Designing a minibinder against the multidrug transporter MatE

This site on MatE, a multidrug transporter from Neisseriaceae, asks a binder to cover a long, mostly hydrophobic surface while accommodating the polar groups that interrupt it. Helices present leucine, isoleucine and tryptophan side chains, flanked by a loop bearing arginines and another bearing phenylalanine and methionine.

The target sequence, which may be only part of the protein: MFEAFILGFWIIWSSGRNVRAVSEGLGFTIIAILVRQLSAFDMPMIDTYWMVFNGALWAFASTVFYIVGRFSGSFMTSCVFAAIAGVGYFQLLQHLPKWVHNWLA

The starting binder, 91 residues long: NPKEEEEKKIEKELAALIKETKETSAEFSKAPPSEAEPYRKKIVKLLAEAIALLFKAIDIDADLKLILKIGALLYLILQLVFAYKKKKAQQ

Co-folded model of the target and the binder:
Amino acid sequence: MFEAFILGFWIIWSSGRNVRAVSEGLGFTIIAILVRQLSAFDMPMIDTYWMVFNGALWAFASTVFYIVGRFSGSFMTSCVFAAIAGVGYFQLLQHLPKWVHNWLA
Amino acid sequence: NPKEEEEKKIEKELAALIKETKETSAEFSKAPPSEAEPYRKKIVKLLAEAIALLFKAIDIDADLKLILKIGALLYLILQLVFAYKKKKAQQ
Repeated sequence: MFEAFILGFWIIWSSGRNVRAVSEGLGFTIIAILVRQLSAFDMPMIDTYWMVFNGALWAFASTVFYIVGRFSGSFMTSCVFAAIAGVGYFQLLQHLPKWVHNWLA
Repeated sequence: NPKEEEEKKIEKELAALIKETKETSAEFSKAPPSEAEPYRKKIVKLLAEAIALLFKAIDIDADLKLILKIGALLYLILQLVFAYKKKKAQQ
């Protein structure tokens, strides 16, 4: 839940900056991992599943930052993109563990 | 090149934070649970500085390798955070 809100705020903040989408996505993914592990009170086991899971999240976040940077023209459109991306990210978090497990099985 | 100079500053700060984090981890590993509390401020300071460094690197659009190195620093600090929480629970 908090990760999706962080993405939404970051998207709005990013709309006033000229930074590569891949860099914004990576920064967000690192922060998301930090938040996730602090909330779970657990260290990650860095394995193939972890790499694919977080790589997919990085790809999603980078795509979102790219789209917003390309198509957002105002604060209001950035807010709309932020809301859609937040919902999309939350849905991705709910399904991605199953998808990654099936991909690697 | 202004970007390269700023990246070098960030790499220097990163190296210093890595060293300080490793030293703090070593000191903390030797400390008994009764002496854990004073380390809280140090650990919070390290975490805050590493996060600030991450955003600084993103803001200048630094090389992805540098951003990943800062991520590695955050991993080391996270290990220290959980070591602190475990030792504090034994108090």

All structures here are computed, and each outcome reflects a prediction about the interface, with no affinity measured.

At the start, the binder's second helix lays Leu47, Ile51, Leu54, Phe55 and Ile58 against the target's helices. Binder Asp59 and, in the following loop, Asp61 form salt bridges with target Arg17 and Arg20, respectively. The binder's third helix runs from target Val22 and Leu26 toward the loop holding target Phe41 and Met43. Each candidate mutates the baseline, meaning the best binder so far, and its mutations carry forward only if it becomes the new baseline.

Leu47Gly leaves predicted affinity about the same. Removing the side chain ends its contact with target Leu34, which binder Ile51 also leaves, but binder Leu74 and Leu78 now reach that residue. This replacement packing may offset the loss.

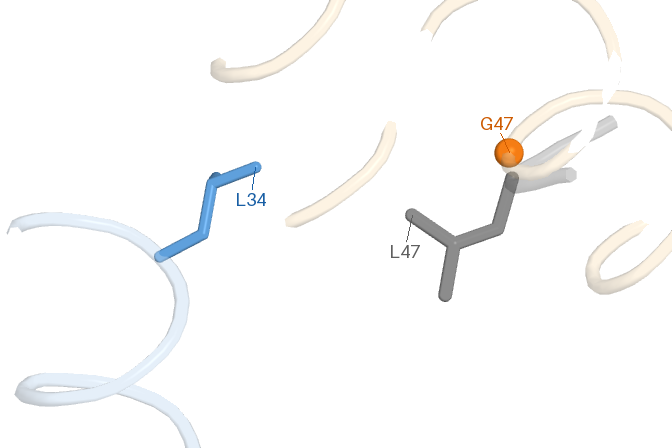
Leu47Gly beside target Leu34, with the old side chain in gray, the new residue in orange and the target in blue. Throughout, dashed lines are the polar contacts of just the one model drawn; a bond that most other predictions lack is treated as absent in the text.

Val44Lys gives higher predicted affinity and becomes the baseline. Neither side chain at this second-helix position makes lasting contact with the target, so the contacts do not explain the gain. Lysine generally suits a helix better than valine and may help the binder's own fold.

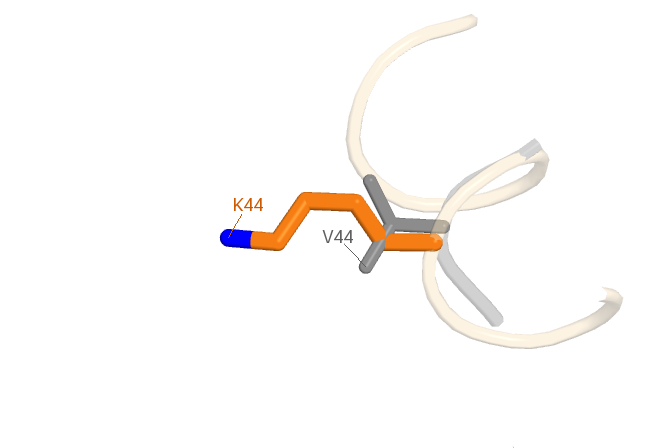
Val44Lys, with no target residue near enough to draw.

With Asp61Glu/Gly71Leu/Phe82Arg, predicted affinity is far lower. In the baseline, Asp61 makes hydrogen bonds to target Arg20 and Ser23, Gly71 grazes target Ile30, and Phe82 rests against target Leu38, Phe41, Asp42 and Met43. The candidate cannot be placed reliably on the target, so a longer acid, added bulk and a charge on a hydrophobic patch all remain possible causes.

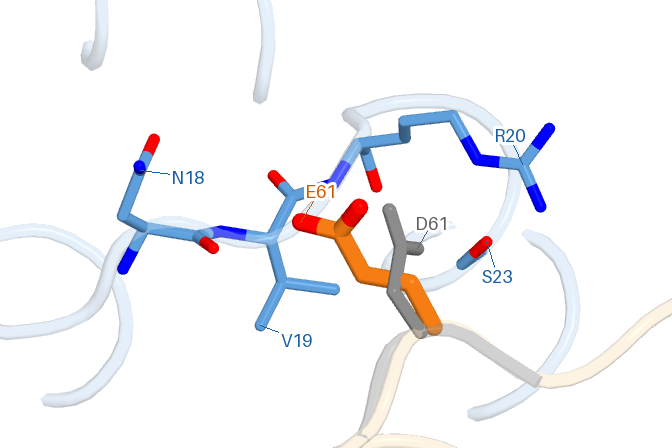
Asp61Glu, overlaid on the baseline's pose, with target Asn18, Val19, Arg20 and Ser23.

Leu54Met/Asp59Ile/Phe82Ile makes little difference to predicted affinity. Met54 keeps target Ile30 and Ile31 and adds Gly27. Ile59 exchanges the salt bridge to target Arg17 for packing against Trp13, while Ile82 holds the target loop but loses Leu38. New hydrophobic contacts may balance what is given up.

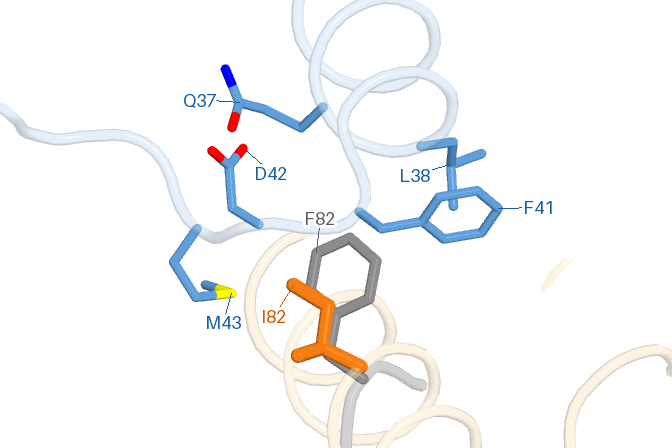
Phe82Ile with target Gln37, Leu38, Phe41, Asp42 and Met43.

Leu68Phe lowers predicted affinity. The ring, on the third helix, retains target Leu26 and reaches Trp58, but binder Leu64 loses its own contact with target Leu26. The larger side chain may gain its reach at a neighbor's expense.

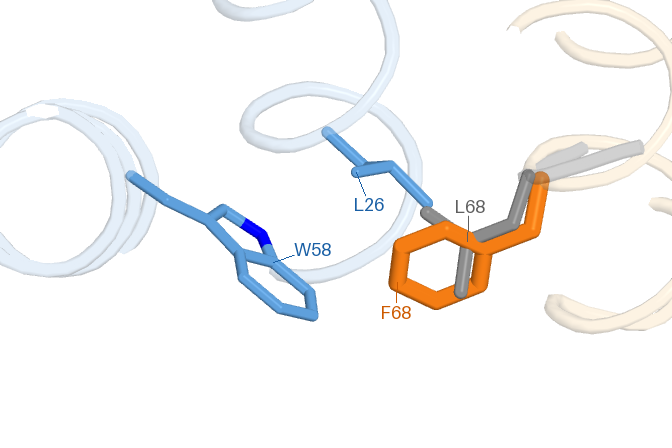
Leu68Phe with target Leu26 and Trp58.

For Asp61His/Ala62Ile/Tyr75Asp, predicted affinity is lower. His61 makes hydrogen bonds to target Asn18 and Arg20 but lacks aspartate's salt bridge and its bond to target Ser23. Ile62 loses the backbone hydrogen bond to target Arg20. Where Tyr75 covers target Met43, Pro44 and Ile46, aspartate only brushes Met43. Any of these losses could contribute.

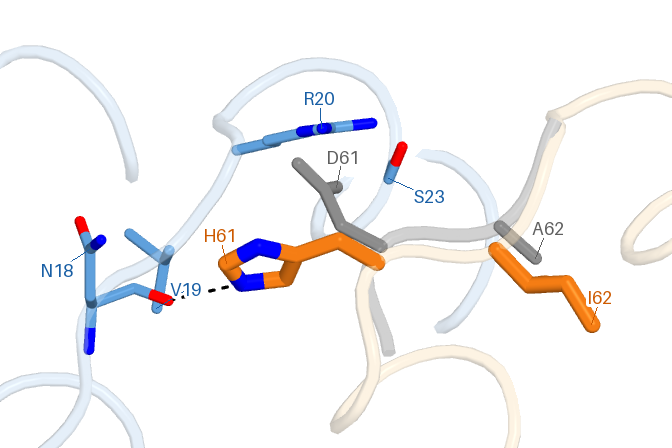
Asp61His and Ala62Ile with target Asn18, Val19, Arg20 and Ser23.

Leu47Ala/Leu54Val/Phe55Met has much lower predicted affinity. The original side chains cover target Trp10, Trp13, Ile30, Ile31 and Leu34, and the candidate yields no dependable binding geometry. Trimming all three probably removes too much of the second helix's hydrophobic face.

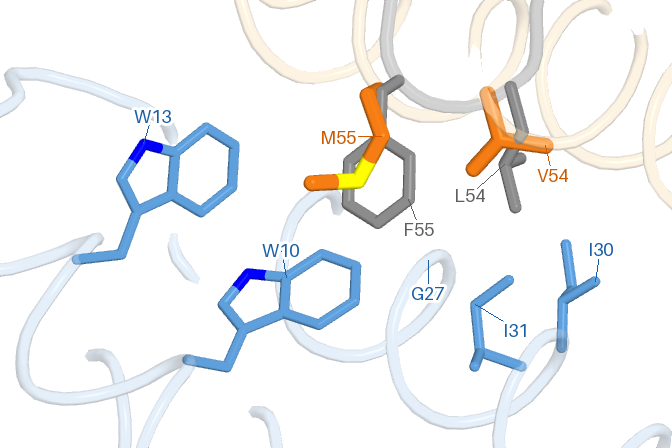
Phe55Met and Leu54Val with target Trp10, Trp13, Gly27, Ile30 and Ile31.

After Leu47Val/Phe55Tyr/Asp59Phe, predicted affinity is far lower. Val47 no longer reaches target Leu34, and Tyr55 keeps target Trp13 but loses Trp10 and Ile31. Phe59 lies against target Trp13 and Arg17 without a salt bridge. Earlier candidates tolerate changes at binder positions 47 and 59, which casts suspicion on the tyrosine hydroxyl in a nonpolar setting, though its effect is not isolated.

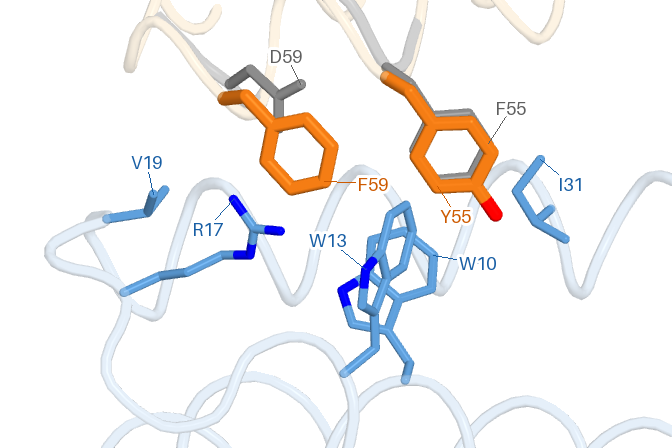
Asp59Phe and Phe55Tyr with target Trp10, Trp13, Arg17, Val19 and Ile31.

Ala62Glu/Tyr75Phe/Phe82His roughly matches the baseline in predicted affinity. Glu62 preserves the backbone hydrogen bond to target Arg20, and Phe75 still meets target Met43 and Ile46. His82 stays against the target loop and forms hydrogen bonds to the backbone of target Gln37 and Phe41, perhaps compensating for lost contact with Leu38.

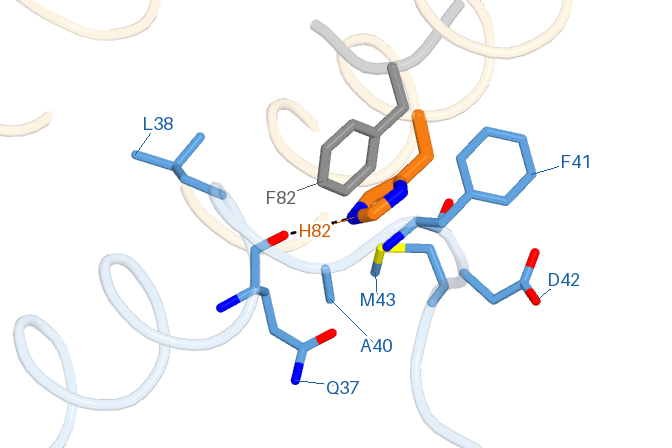
Phe82His with target Gln37, Leu38, Ala40, Phe41, Asp42 and Met43.

Phe55Tyr/Ile58Pro/Phe82Leu sharply lowers predicted affinity. No trustworthy placement emerges for this candidate. In the baseline, Phe55 and Ile58 share target Trp10, while Phe82 covers the loop around target Phe41. Proline may distort the second helix, but Phe55Tyr also appears in an earlier large loss, so the cause stays open.

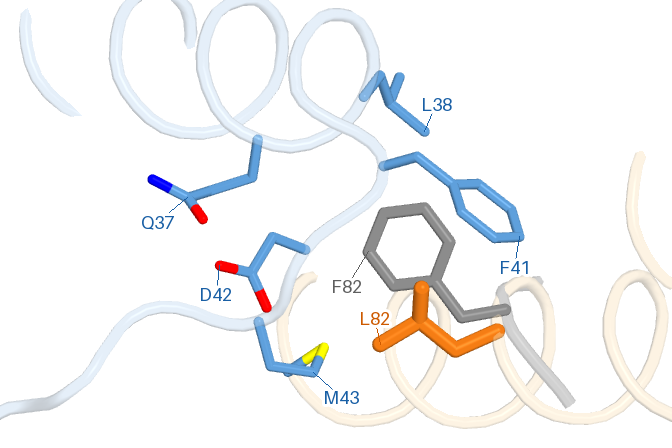
Phe82Leu, overlaid on the baseline's pose, with target Gln37, Leu38, Phe41, Asp42 and Met43.

With Asp59Glu, predicted affinity is essentially unchanged. Both acids form the salt bridge to target Arg17, whose long, flexible side chain can presumably accommodate the extra methylene.

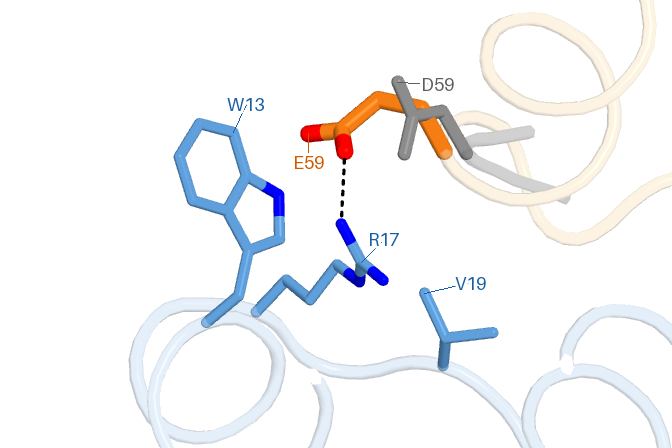
Asp59Glu with target Trp13, Arg17 and Val19.

Asp61His/Ile67Arg/Leu78Phe comes out far lower in predicted affinity. Its position on the target is too uncertain to assign contacts. The mutations remove the acid paired with target Arg20, put a charge where isoleucine meets target Leu26, and enlarge the residue facing target Gln37, Leu38 and Met43. Each is a plausible liability.

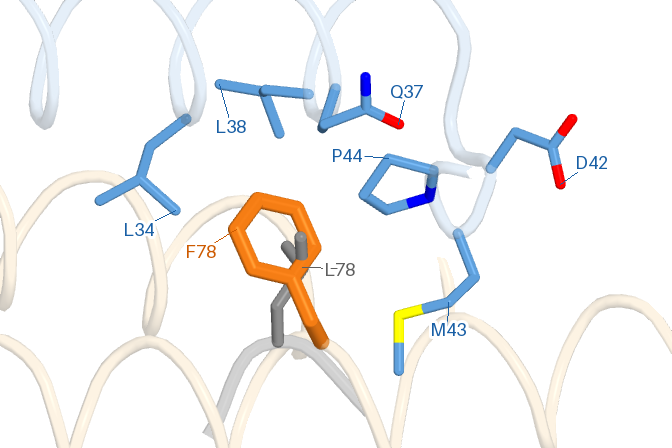
Leu78Phe with target Leu34, Gln37, Leu38, Asp42, Met43 and Pro44.

Ala62Leu alone makes predicted affinity far lower. The backbone hydrogen bond to target Arg20 survives and no contact is lost, so the interface offers no explanation. Since glutamate is tolerated here and isoleucine appears in another losing candidate, this binder loop may disfavor large hydrophobic side chains.

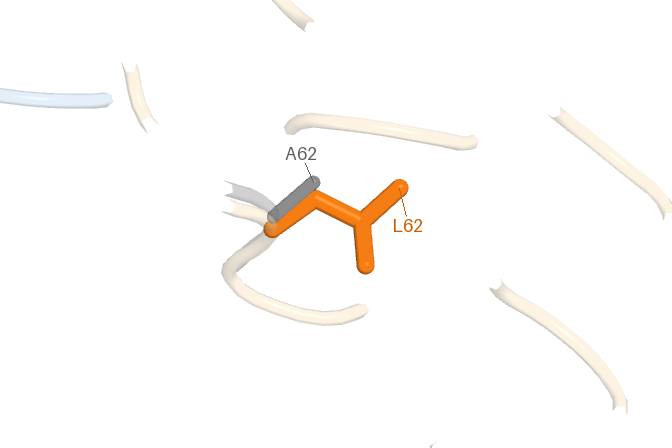
Ala62Leu, with no target residue close enough to show.

Lys12Glu/Gly71Ala/Leu78Gln brings higher predicted affinity, and all three mutations join the baseline. Ala71 settles against target Ile30, which glycine only grazes. Gln78 keeps target Leu38 and Met43, adds Leu34 and forms a hydrogen bond to Gln37, while binder Val81 gains target Leu38. Glu12, on the first helix, has no lasting target contact. Filling a small gap and pairing two amides may both help, but their effects cannot be separated.

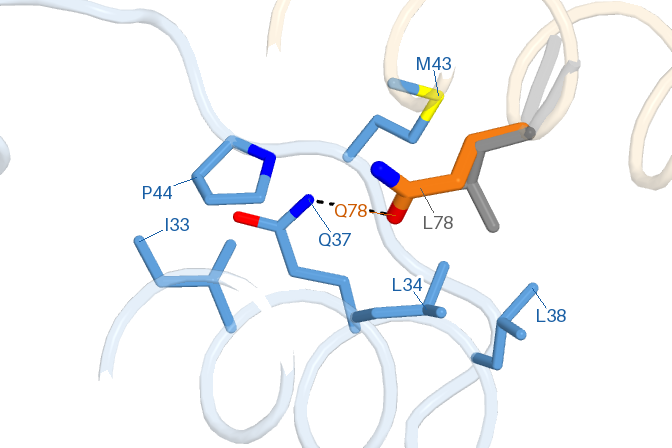
Leu78Gln with target Ile33, Leu34, Gln37, Leu38, Met43 and Pro44.

For Ile58Thr/Leu64Ala/Lys85Asp, predicted affinity is much lower. Thr58 keeps target Trp10 but loses Gly27. Ala64 scarcely reaches target Leu26, where leucine covers both it and Ser23, and Asp85 gives up target Phe41. Binder Asp61 and Ala62 also lose hydrogen bonds to target Arg20, suggesting that the side chains flanking this loop help position it.

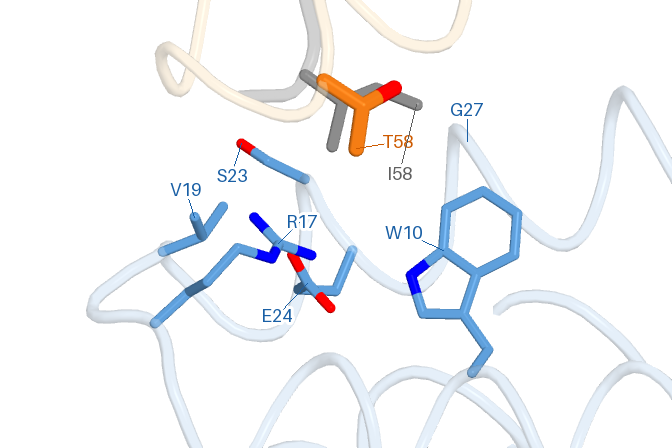
Ile58Thr with target Trp10, Arg17, Val19, Ser23, Glu24 and Gly27.

Ile51Val/Phe55Leu/Gln78Phe lowers predicted affinity by a wide margin. Val51 only skims target Ile31 and Leu34, and Leu55 retains target Trp10 without Trp13 or Ile31. Phe78 spreads onto the target loop but cannot keep the hydrogen bond to target Gln37. Its added bulk apparently does not repay these losses.

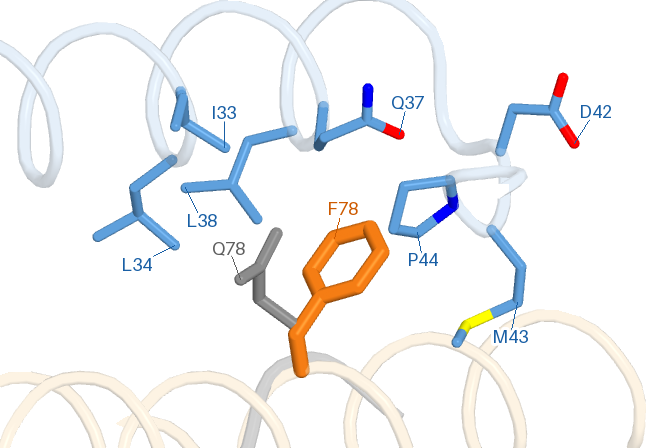
Gln78Phe with target Ile33, Leu34, Gln37, Leu38, Asp42, Met43 and Pro44.

With Leu64Phe/Lys65Ala/Gln79Glu, predicted affinity is higher, and the candidate becomes the baseline. Phe64 keeps target Ser23 and Leu26 and adds Val22 and Trp58. Binder position 65 has no lasting target contact before or after, and Glu79 meets target Met43 as glutamine does. Binder Tyr75 gains a hydrogen bond to target Gln37, while binder Ile58, Ala62 and Leu68 lose contacts with target Trp10, Arg20 and Leu26, respectively. The ring's wider coverage is a plausible contributor, though it is not tested alone.

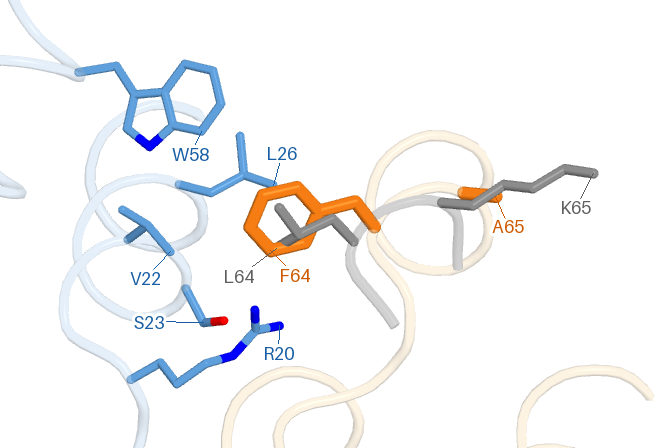
Leu64Phe and Lys65Ala with target Arg20, Val22, Ser23, Leu26 and Trp58.

This last candidate is the best overall, with a confidently modelled interface and far higher predicted affinity than the start. It carries Lys12Glu/Val44Lys/Leu64Phe/Lys65Ala/Gly71Ala/Leu78Gln/Gln79Glu.

The final sequence: NPKEEEEKKIEEELAALIKETKETSAEFSKAPPSEAEPYRKKIKKLLAEAIALLFKAIDIDADFALILKIAALLYLIQELVFAYKKKKAQQ

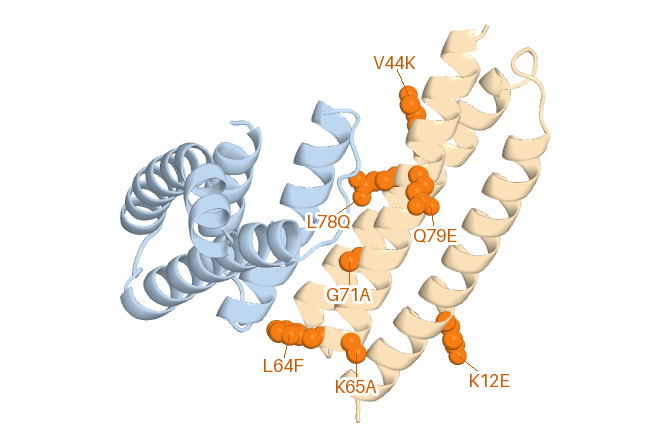
The final complex, with the target in pale blue, the binder in pale orange and side chains that differ from the start as orange spheres.

The predictions favor a broad hydrophobic face with a few well-placed polar partners. On the binder's second helix, that means full-sized nonpolar side chains at 51, 54 and 58, and phenylalanine at 55 against target Trp10, Trp13 and Ile31. In the binder loop, they favor aspartate at 61 for target Arg20 and Ser23. On the third helix, the preferred combination has phenylalanine at 64 reaching target Trp58, isoleucine at 67 on target Leu26, alanine at 71 on target Ile30, and Tyr75 and Gln78 bonding to target Gln37. Lysine is favored over valine at binder position 44, outside the interface, while positions 47, 59 and 82 allow some variation.

The changes to avoid on the clearest evidence are leucine at binder position 62 and phenylalanine at 68, each of which lowers predicted affinity by itself. Replacing Phe55 or Asp61, putting phenylalanine at 78, and shrinking several packing residues together also consistently accompany lower predicted affinity, although that evidence comes only from combined mutations.